Biochemist: What stands out on the surface of NinB, a recombination protein, is an exposed tryptophan beside a groove lined with greasy and acidic side chains. Here is the target, then the 69-residue helical minibinder we start from.

Target, NinB: MEKQVFNLVSPLVRRNAAHAIANVPDGYRCELRPRTRTLDQNSLLWSCLNDLARQVEWPINGKQERLSPHDWKDIMTASLWQENRVAMGVRGGFVMLGRRTSTMSVRAMTELVDFIHAFGDDHGVQWSPTSLGRDL
Starting binder: DRRELRRAYRELRRRFSEPEANLVMVLLSIMAPRSGRGPTRDMLDEAIRAARPFARFIRRYRRRRRRRR

The predicted pose of the binder on its target:
Amino acid sequence: MEKQVFNLVSPLVRRNAAHAIANVPDGYRCELRPRTRTLDQNSLLWSCLNDLARQVEWPINGKQERLSPHDWKDIMTASLWQENRVAMGVRGGFVMLGRRTSTMSVRAMTELVDFIHAFGDDHGVQWSPTSLGRDL
Amino acid sequence: DRRELRRAYRELRRRFSEPEANLVMVLLSIMAPRSGRGPTRDMLDEAIRAARPFARFIRRYRRRRRRRR
């Protein structure tokens, strides 16, 4: 079943969304919700993190191991942004965590993705089309 | 174990800047569950070694960004 998503950011997209609603067959579900911070950027971020997880091994515990995308997110955010790490760990976290991606601005997300691309390039990562922004 | 992590962090801050110490703590938090034990001295030393390539990369990356401003 084909899903259509419209981000209502322009008059053209609003018109296309209205046309789609008027013309889909019976049985479709229509859902309206606020656009959170850059849904496409979030997909881009996690595609990049998945590429790292699949292709970059890291020496831990005496072995070359692959880390999860969430591990890479924690490493990348901690590496890039430093000022909020200690407060989170001291305040009651079991573990000092990288910055949460769900609360990032568009600018912060762009900077994080640029940083991840630079790191992955240094480690020979072959980026999927989504990680390059081609499928967005 | 929060107590062990706080002790490790205080030890790191005697030797390293806050950003470096935070990165080491993230790596340690990844390594300790995989071992099935709390953080050990050997794990702390390994986390420090694992963090150095990131620290070097970060400095290069930030230096390049500053020159573009």

Structural biologist: That tryptophan is the target's Trp58. In the starting model, the binder's third helix lays Pro53 and Phe54 against it, and Phe57 and Tyr61 continue along the target's Phe115 and Ala118. The second helix runs past the target's Ile75, Asp71 and Met96. Every structure and every binding outcome we discuss is a computed prediction, not a laboratory result.

Biochemist: The first candidate has two substitutions in helix 3, Met43 to Phe and Phe57 to Lys. Does it bind the target less well than the template?

Structural biologist: Yes, less well, by prediction, so the template stays. Phe57 packs against the target's Phe115, Ala118, Phe119 and Asp122. Lys57 keeps Phe119, touches His123 and forms a salt bridge with Asp122, but loses Phe115 and Ala118. A charged side chain probably suits this greasy patch poorly. Residue 43 only grazes the target's Asn61 either way, though the pair can't be separated here.

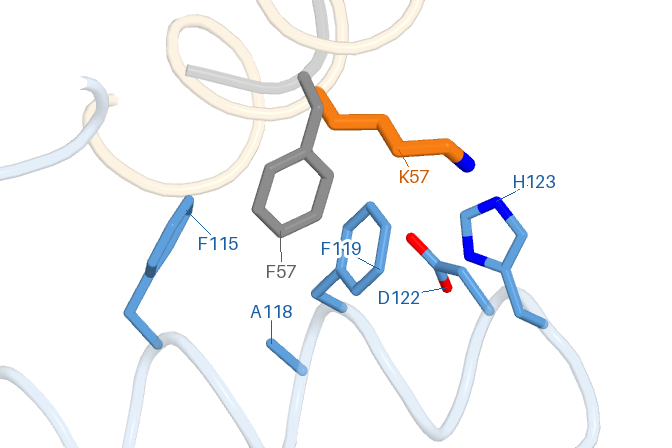
Phe57 to Lys, with the old side chain gray, the new one orange, and target residues Phe115, Ala118, Phe119, Asp122 and His123 blue. Only one of the repeated predictions is pictured each time, with dashes for its possible hydrogen bonds; only those that persist from model to model count as bonds in the text.

Biochemist: Next, Pro19 to His in helix 2 together with Ala50 to Tyr in helix 3. Does this candidate outperform the template?

Structural biologist: No, it is predicted to underperform, and the template is unchanged. His19 adds hydrogen bonds to the backbone of the target's Ala78 and Ser79 while still packing on Gln82. Tyr50 packs on Trp58 and Pro59, where Ala50 had only a backbone hydrogen bond to Trp58. Meanwhile Pro53 loses Trp58, Phe54 loses Trp72, and Arg60 loses its salt bridge with Asp122. Tyrosine's bulk may be displacing these neighbours, but the two substitutions came together.

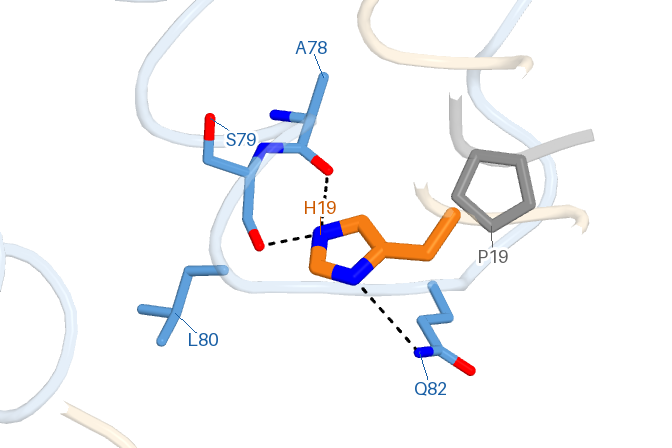
Pro19 to His, beside target residues Ala78, Ser79, Leu80 and Gln82.

Biochemist: Ser29 to Lys in helix 2, with Ala50 to Ser in helix 3. How would you characterise the binding?

Structural biologist: Improved, according to the model, and this candidate becomes the template. Ser29 packs on the target's Val95; Lys29 instead packs on Phe94 and forms a salt bridge with Asp74. Ser50 keeps the backbone hydrogen bond to Trp58, and its side chain adds hydrogen bonds to Trp58 and to the backbone of Pro59. Opposite charges at one site and a small polar group at the other could each help, but this candidate can't say which matters.

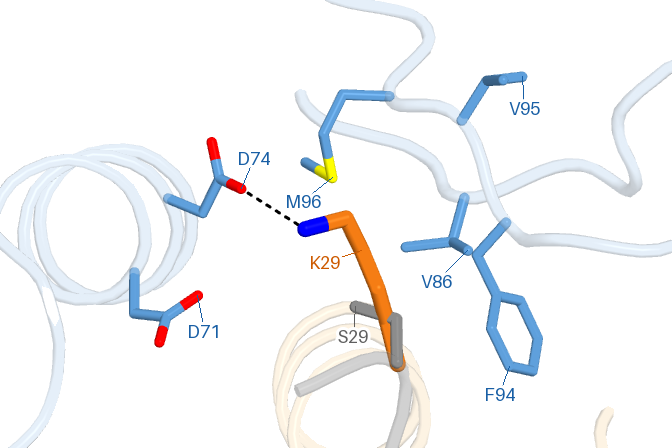
Ser29 to Lys, with target residues Asp71, Asp74, Val86, Phe94, Val95 and Met96.

Biochemist: Pro53 to Val, in helix 3. Does the candidate bind less well than the template?

Structural biologist: No, it is predicted to bind better, and it becomes the template. Val53 packs on Trp58 just as Pro53 did. The changes are nearby: the binder's Glu46 gains hydrogen bonds to the backbone of the target's Ile60 and Asn61, while Ser50 loses its backbone bond to Trp58 and its side-chain bond to the backbone of Pro59. Glu46's new polar contacts may account for the gain, though the trade is not clear-cut.

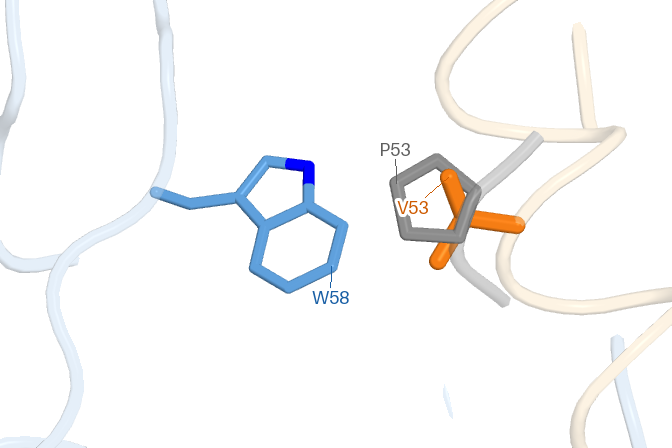
Pro53 to Val, next to the target's Trp58.

Biochemist: Phe57 to Tyr, again in helix 3. Does it outperform the template?

Structural biologist: No, the two are predicted to perform about alike, so the template stays. Tyr57 still packs on Phe115, Phe119 and Asp122, and swaps Ala118 for His123. The binder's Tyr61 also lets go of Ala118. Tyrosine keeps the aromatic ring, which probably explains how little changes.

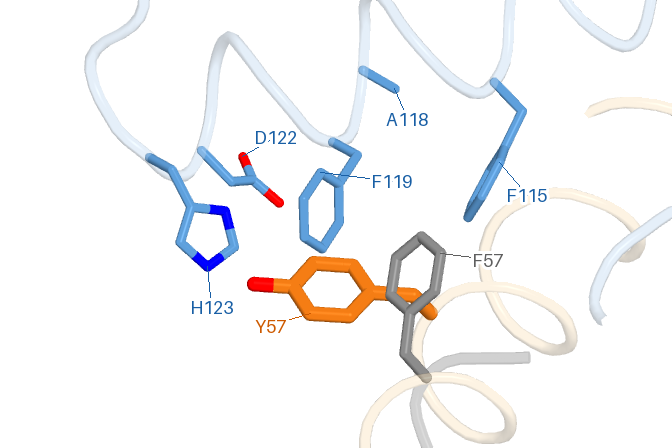
Phe57 to Tyr, with target residues Phe115, Ala118, Phe119, Asp122 and His123.

Biochemist: Arg34 to Lys, in helix 2. Characterise the outcome.

Structural biologist: Essentially unchanged binding is predicted, and the template is kept. Arg34 forms salt bridges with the target's Glu65 and Asp71. Lys34 has the same charge but makes neither, sitting only loosely near Asp71, Ile60, Asn61 and Leu67. Those bridges seem to contribute little in the model.

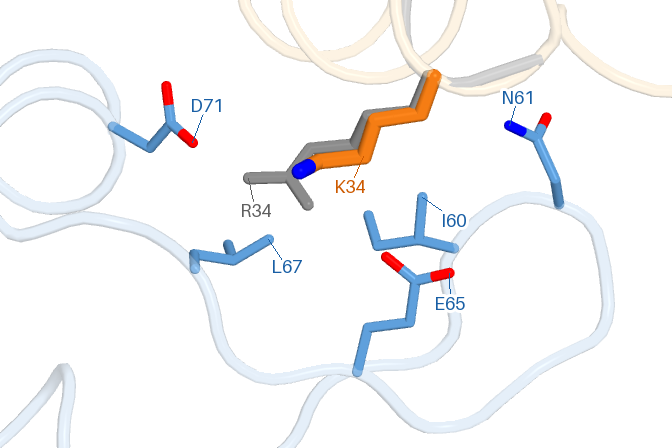
Arg34 to Lys, with target residues Ile60, Asn61, Glu65, Leu67 and Asp71, the old binder laid onto the new pose.

Biochemist: Lys29 to Tyr, in helix 2. Does it bind less well than the template?

Structural biologist: No, about equally well, by prediction; the template remains. Tyr29 gives up the salt bridge with Asp74 but packs on the target's Phe94. Aromatic contact may make up for the lost charge pair.

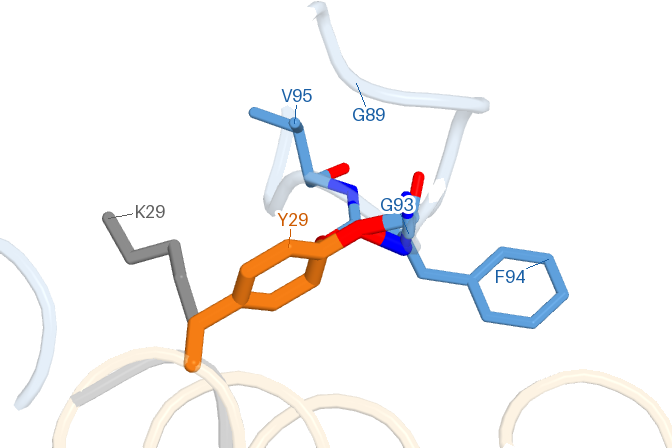
Lys29 to Tyr, with target residues Gly89, Gly93, Phe94 and Val95, the old binder laid onto the new pose.

Biochemist: Ser50 to Tyr, in helix 3, this time as the only substitution. Does it outperform the template?

Structural biologist: No, it is predicted to underperform, so Ser50 stays. Tyr50 packs on Trp58 and Pro59 and bonds to Pro59's backbone, replacing Ser50's hydrogen bond to Trp58. But Glu46 loses its packing on Ile60 and Asn61 and its hydrogen bond to Ile60's backbone. The likely reason is size: a large ring here seems to cost the neighbouring contacts more than it adds.

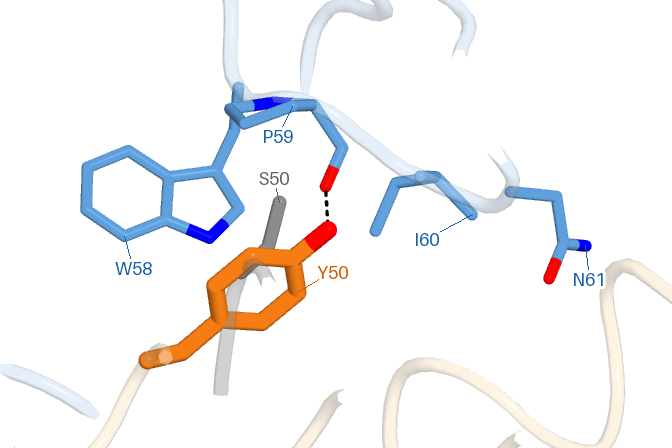
Ser50 to Tyr, with target residues Trp58, Pro59, Ile60 and Asn61.

Biochemist: Arg34 to Gly, in helix 2. How does binding come out?

Structural biologist: About unchanged in the prediction, with no new template. Glycine has no side chain, so both salt bridges, to Glu65 and Asp71, disappear, leaving only a loose approach to the target's Gly93. As with lysine, losing them carries no clear penalty.

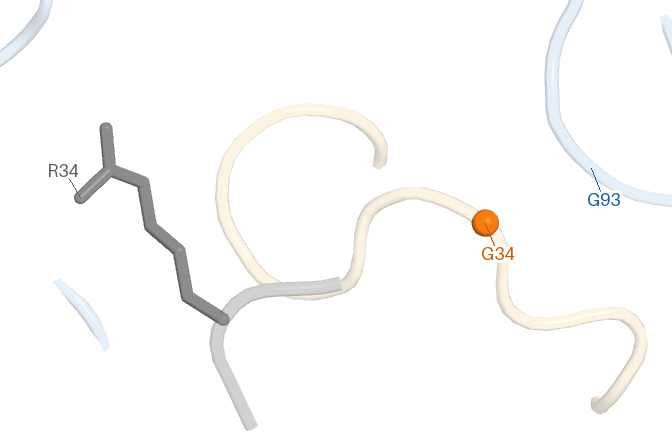
Arg34 to Gly, near the target's Gly93, the old binder laid onto the new pose.

Biochemist: Arg65 to Phe, towards the end of helix 3. Does it bind less well than the template?

Structural biologist: No, just about as well, the model suggests, and the template stands. Arg65 has a salt bridge with the target's Asp114; Phe65 merely comes near that residue. The bridge appears dispensable, perhaps because this charge pair lies at the edge of the greasy contacts.

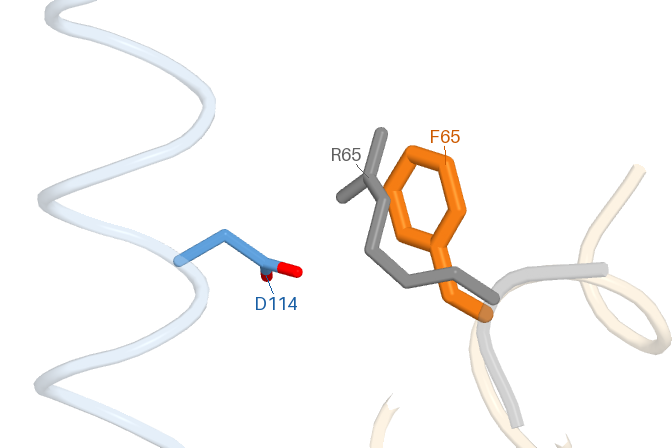
Arg65 to Phe, beside the target's Asp114.

Biochemist: Leu23 to Gln, in helix 2. Does it outperform the template?

Structural biologist: No, they are predicted to perform much alike, and Leu23 is retained. Leu23 only skims Ile75, Ala78 and Ser79 on the target. Gln23 gains a hydrogen bond to Ser79, and Arg65 trades its Asp114 salt bridge for one with Glu111. One added polar contact at a loosely packed spot evidently counts for little.

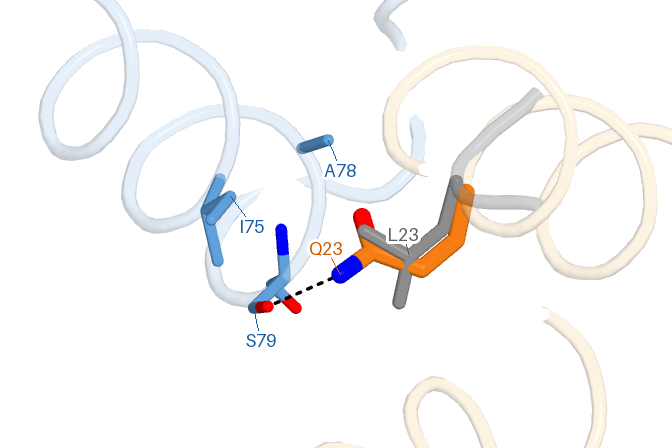
Leu23 to Gln, with target residues Ile75, Ala78 and Ser79, the old binder laid onto the new pose.

Biochemist: Met43 to Thr, in helix 3. Characterise the binding.

Structural biologist: Roughly unchanged, as predicted, with the template kept. Methionine and threonine both lie at the margin, just within reach of the target's Asn61, so there is little contact to gain or lose.

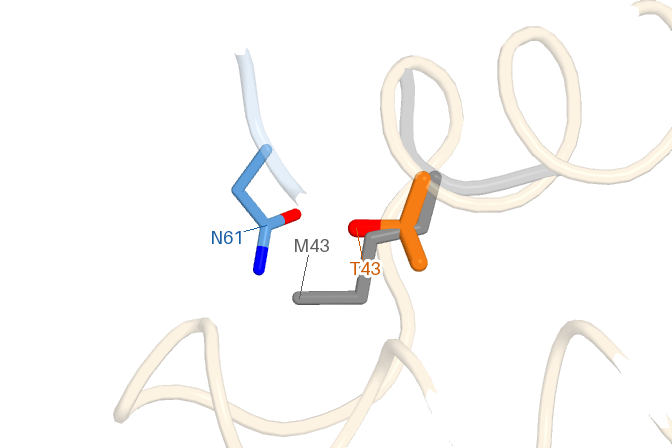
Met43 to Thr, near the target's Asn61, the old binder laid onto the new pose.

Biochemist: Now a pair: Leu23 to Asp in helix 2 and Arg65 to Leu in helix 3. Does it bind less well than the template?

Structural biologist: No, about as well, by prediction, so neither is adopted. Asp23 stays only loosely near Ala78 and Ser79, and Leu65 loses the salt bridge with Asp114. Both positions seem tolerant, although opposing effects could cancel in a pair.

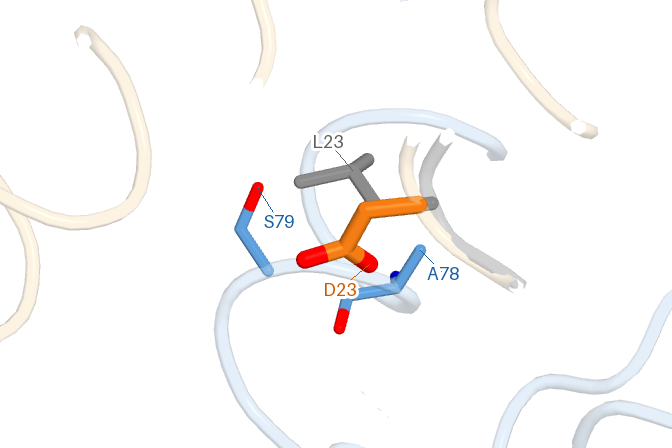
Leu23 to Asp, with target residues Ala78 and Ser79, the old binder laid onto the new pose.

Biochemist: Arg65 to Tyr, in helix 3. Does it outperform the template?

Structural biologist: No, the model again puts them about level, and Arg65 stays. Tyr65 loses the salt bridge and sits near Asp114 without firm contact, much as phenylalanine does.

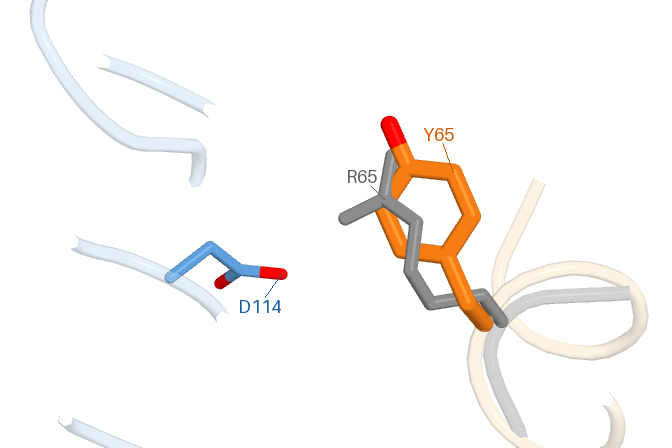
Arg65 to Tyr, beside the target's Asp114, the old binder laid onto the new pose.

Biochemist: Leu27 to Phe, in helix 2. What happens to binding?

Structural biologist: It improves, the model predicts, and this candidate becomes the template. Leu27 packs on the target's Ile75; Phe27 keeps that contact and also reaches Trp58, where Ser50 now packs too. Phe54 loses Trp72 and Phe57 loses Asp122, so the gain probably rests on the larger aromatic side chain against Trp58.

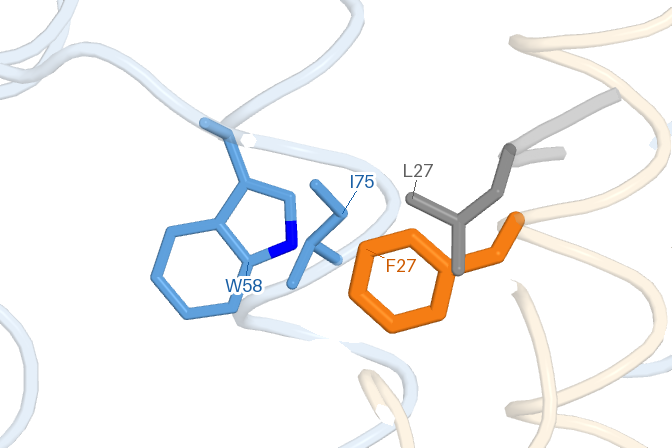
Leu27 to Phe, with target residues Trp58 and Ile75.

Biochemist: Phe57 to Gln, in helix 3. Does it bind less well than the template?

Structural biologist: No, about equally well, by prediction, and the template holds. Gln57 keeps Phe119 but drops Phe115 and Ala118. The contacts alone would suggest a loss, so they don't explain this result. Glutamine is at least uncharged, unlike the lysine in the first candidate.

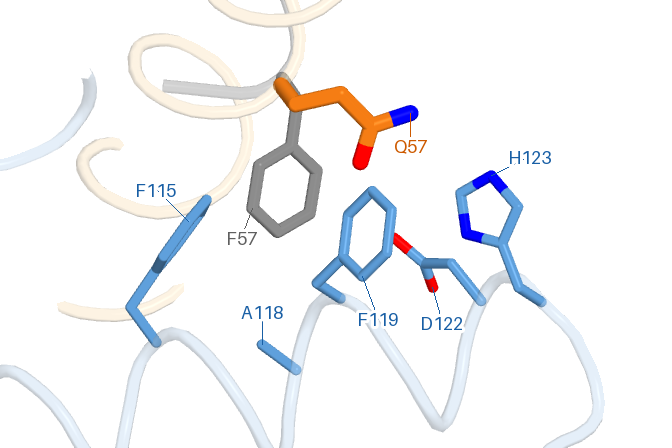
Phe57 to Gln, with target residues Phe115, Ala118, Phe119, Asp122 and His123.

Biochemist: Met31 to Leu, in helix 2. Does it outperform the template?

Structural biologist: No, the two are predicted to be about equal, so Met31 stays. Leu31 still packs on the target's Ile60 but loses Asn61, including a backbone hydrogen bond. Glu46 also loses hydrogen bonds to the backbone of Ile60 and Gly62. In return, the binder's Leu5 packs on Ala87 and Ala32 on Phe94, which may balance the losses.

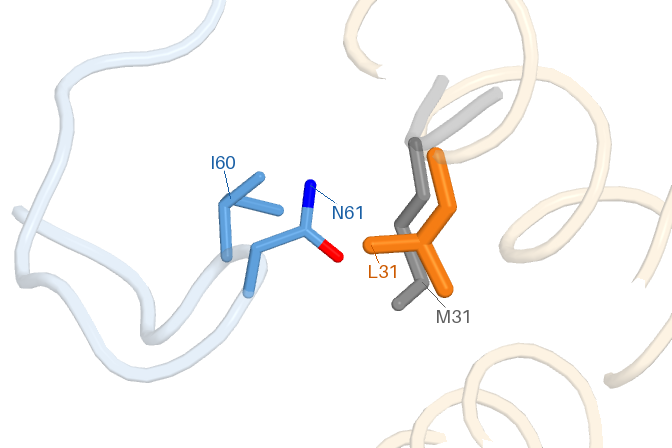
Met31 to Leu, with target residues Ile60 and Asn61.

Biochemist: Which design stands at the end, and what does it teach?

Structural biologist: The best is the template carrying Ser29 to Lys, Ala50 to Ser, Pro53 to Val and Leu27 to Phe. It is predicted to bind far better than the starting design.

Best design: DRRELRRAYRELRRRFSEPEANLVMVFLKIMAPRSGRGPTRDMLDEAIRSARVFARFIRRYRRRRRRRR

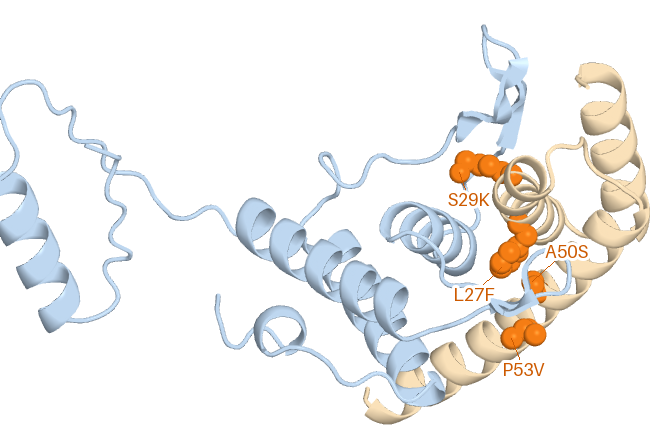
The whole complex, target pale blue and binder pale orange, with side chains that differ from the start as orange spheres.

Biochemist: So what does this target want from a binder?

Structural biologist: The predictions favor building around Trp58. Position 27 wants a large aromatic that spans Trp58 and Ile75, and position 53 does better with valine than proline. Position 50 wants something small: serine arrived in a favorable pair, while tyrosine did worse both in a pair and alone. Glu46 is worth preserving for its bonds to the backbone around Ile60 and Asn61, though it was never varied itself.

Biochemist: And the rest?

Structural biologist: Position 57 faces the Phe115 and Phe119 patch and accepts phenylalanine, tyrosine or glutamine; lysine is best avoided, with the caution that it was tested only alongside another substitution. At position 29, lysine and tyrosine look equivalent. Positions 34 and 65 can lose their salt bridges at no clear predicted cost, and 23, 31 and 43 tolerate the changes tried. For this target, then, the predictions favor fitting side chains around Trp58 over adding charge pairs at the rim.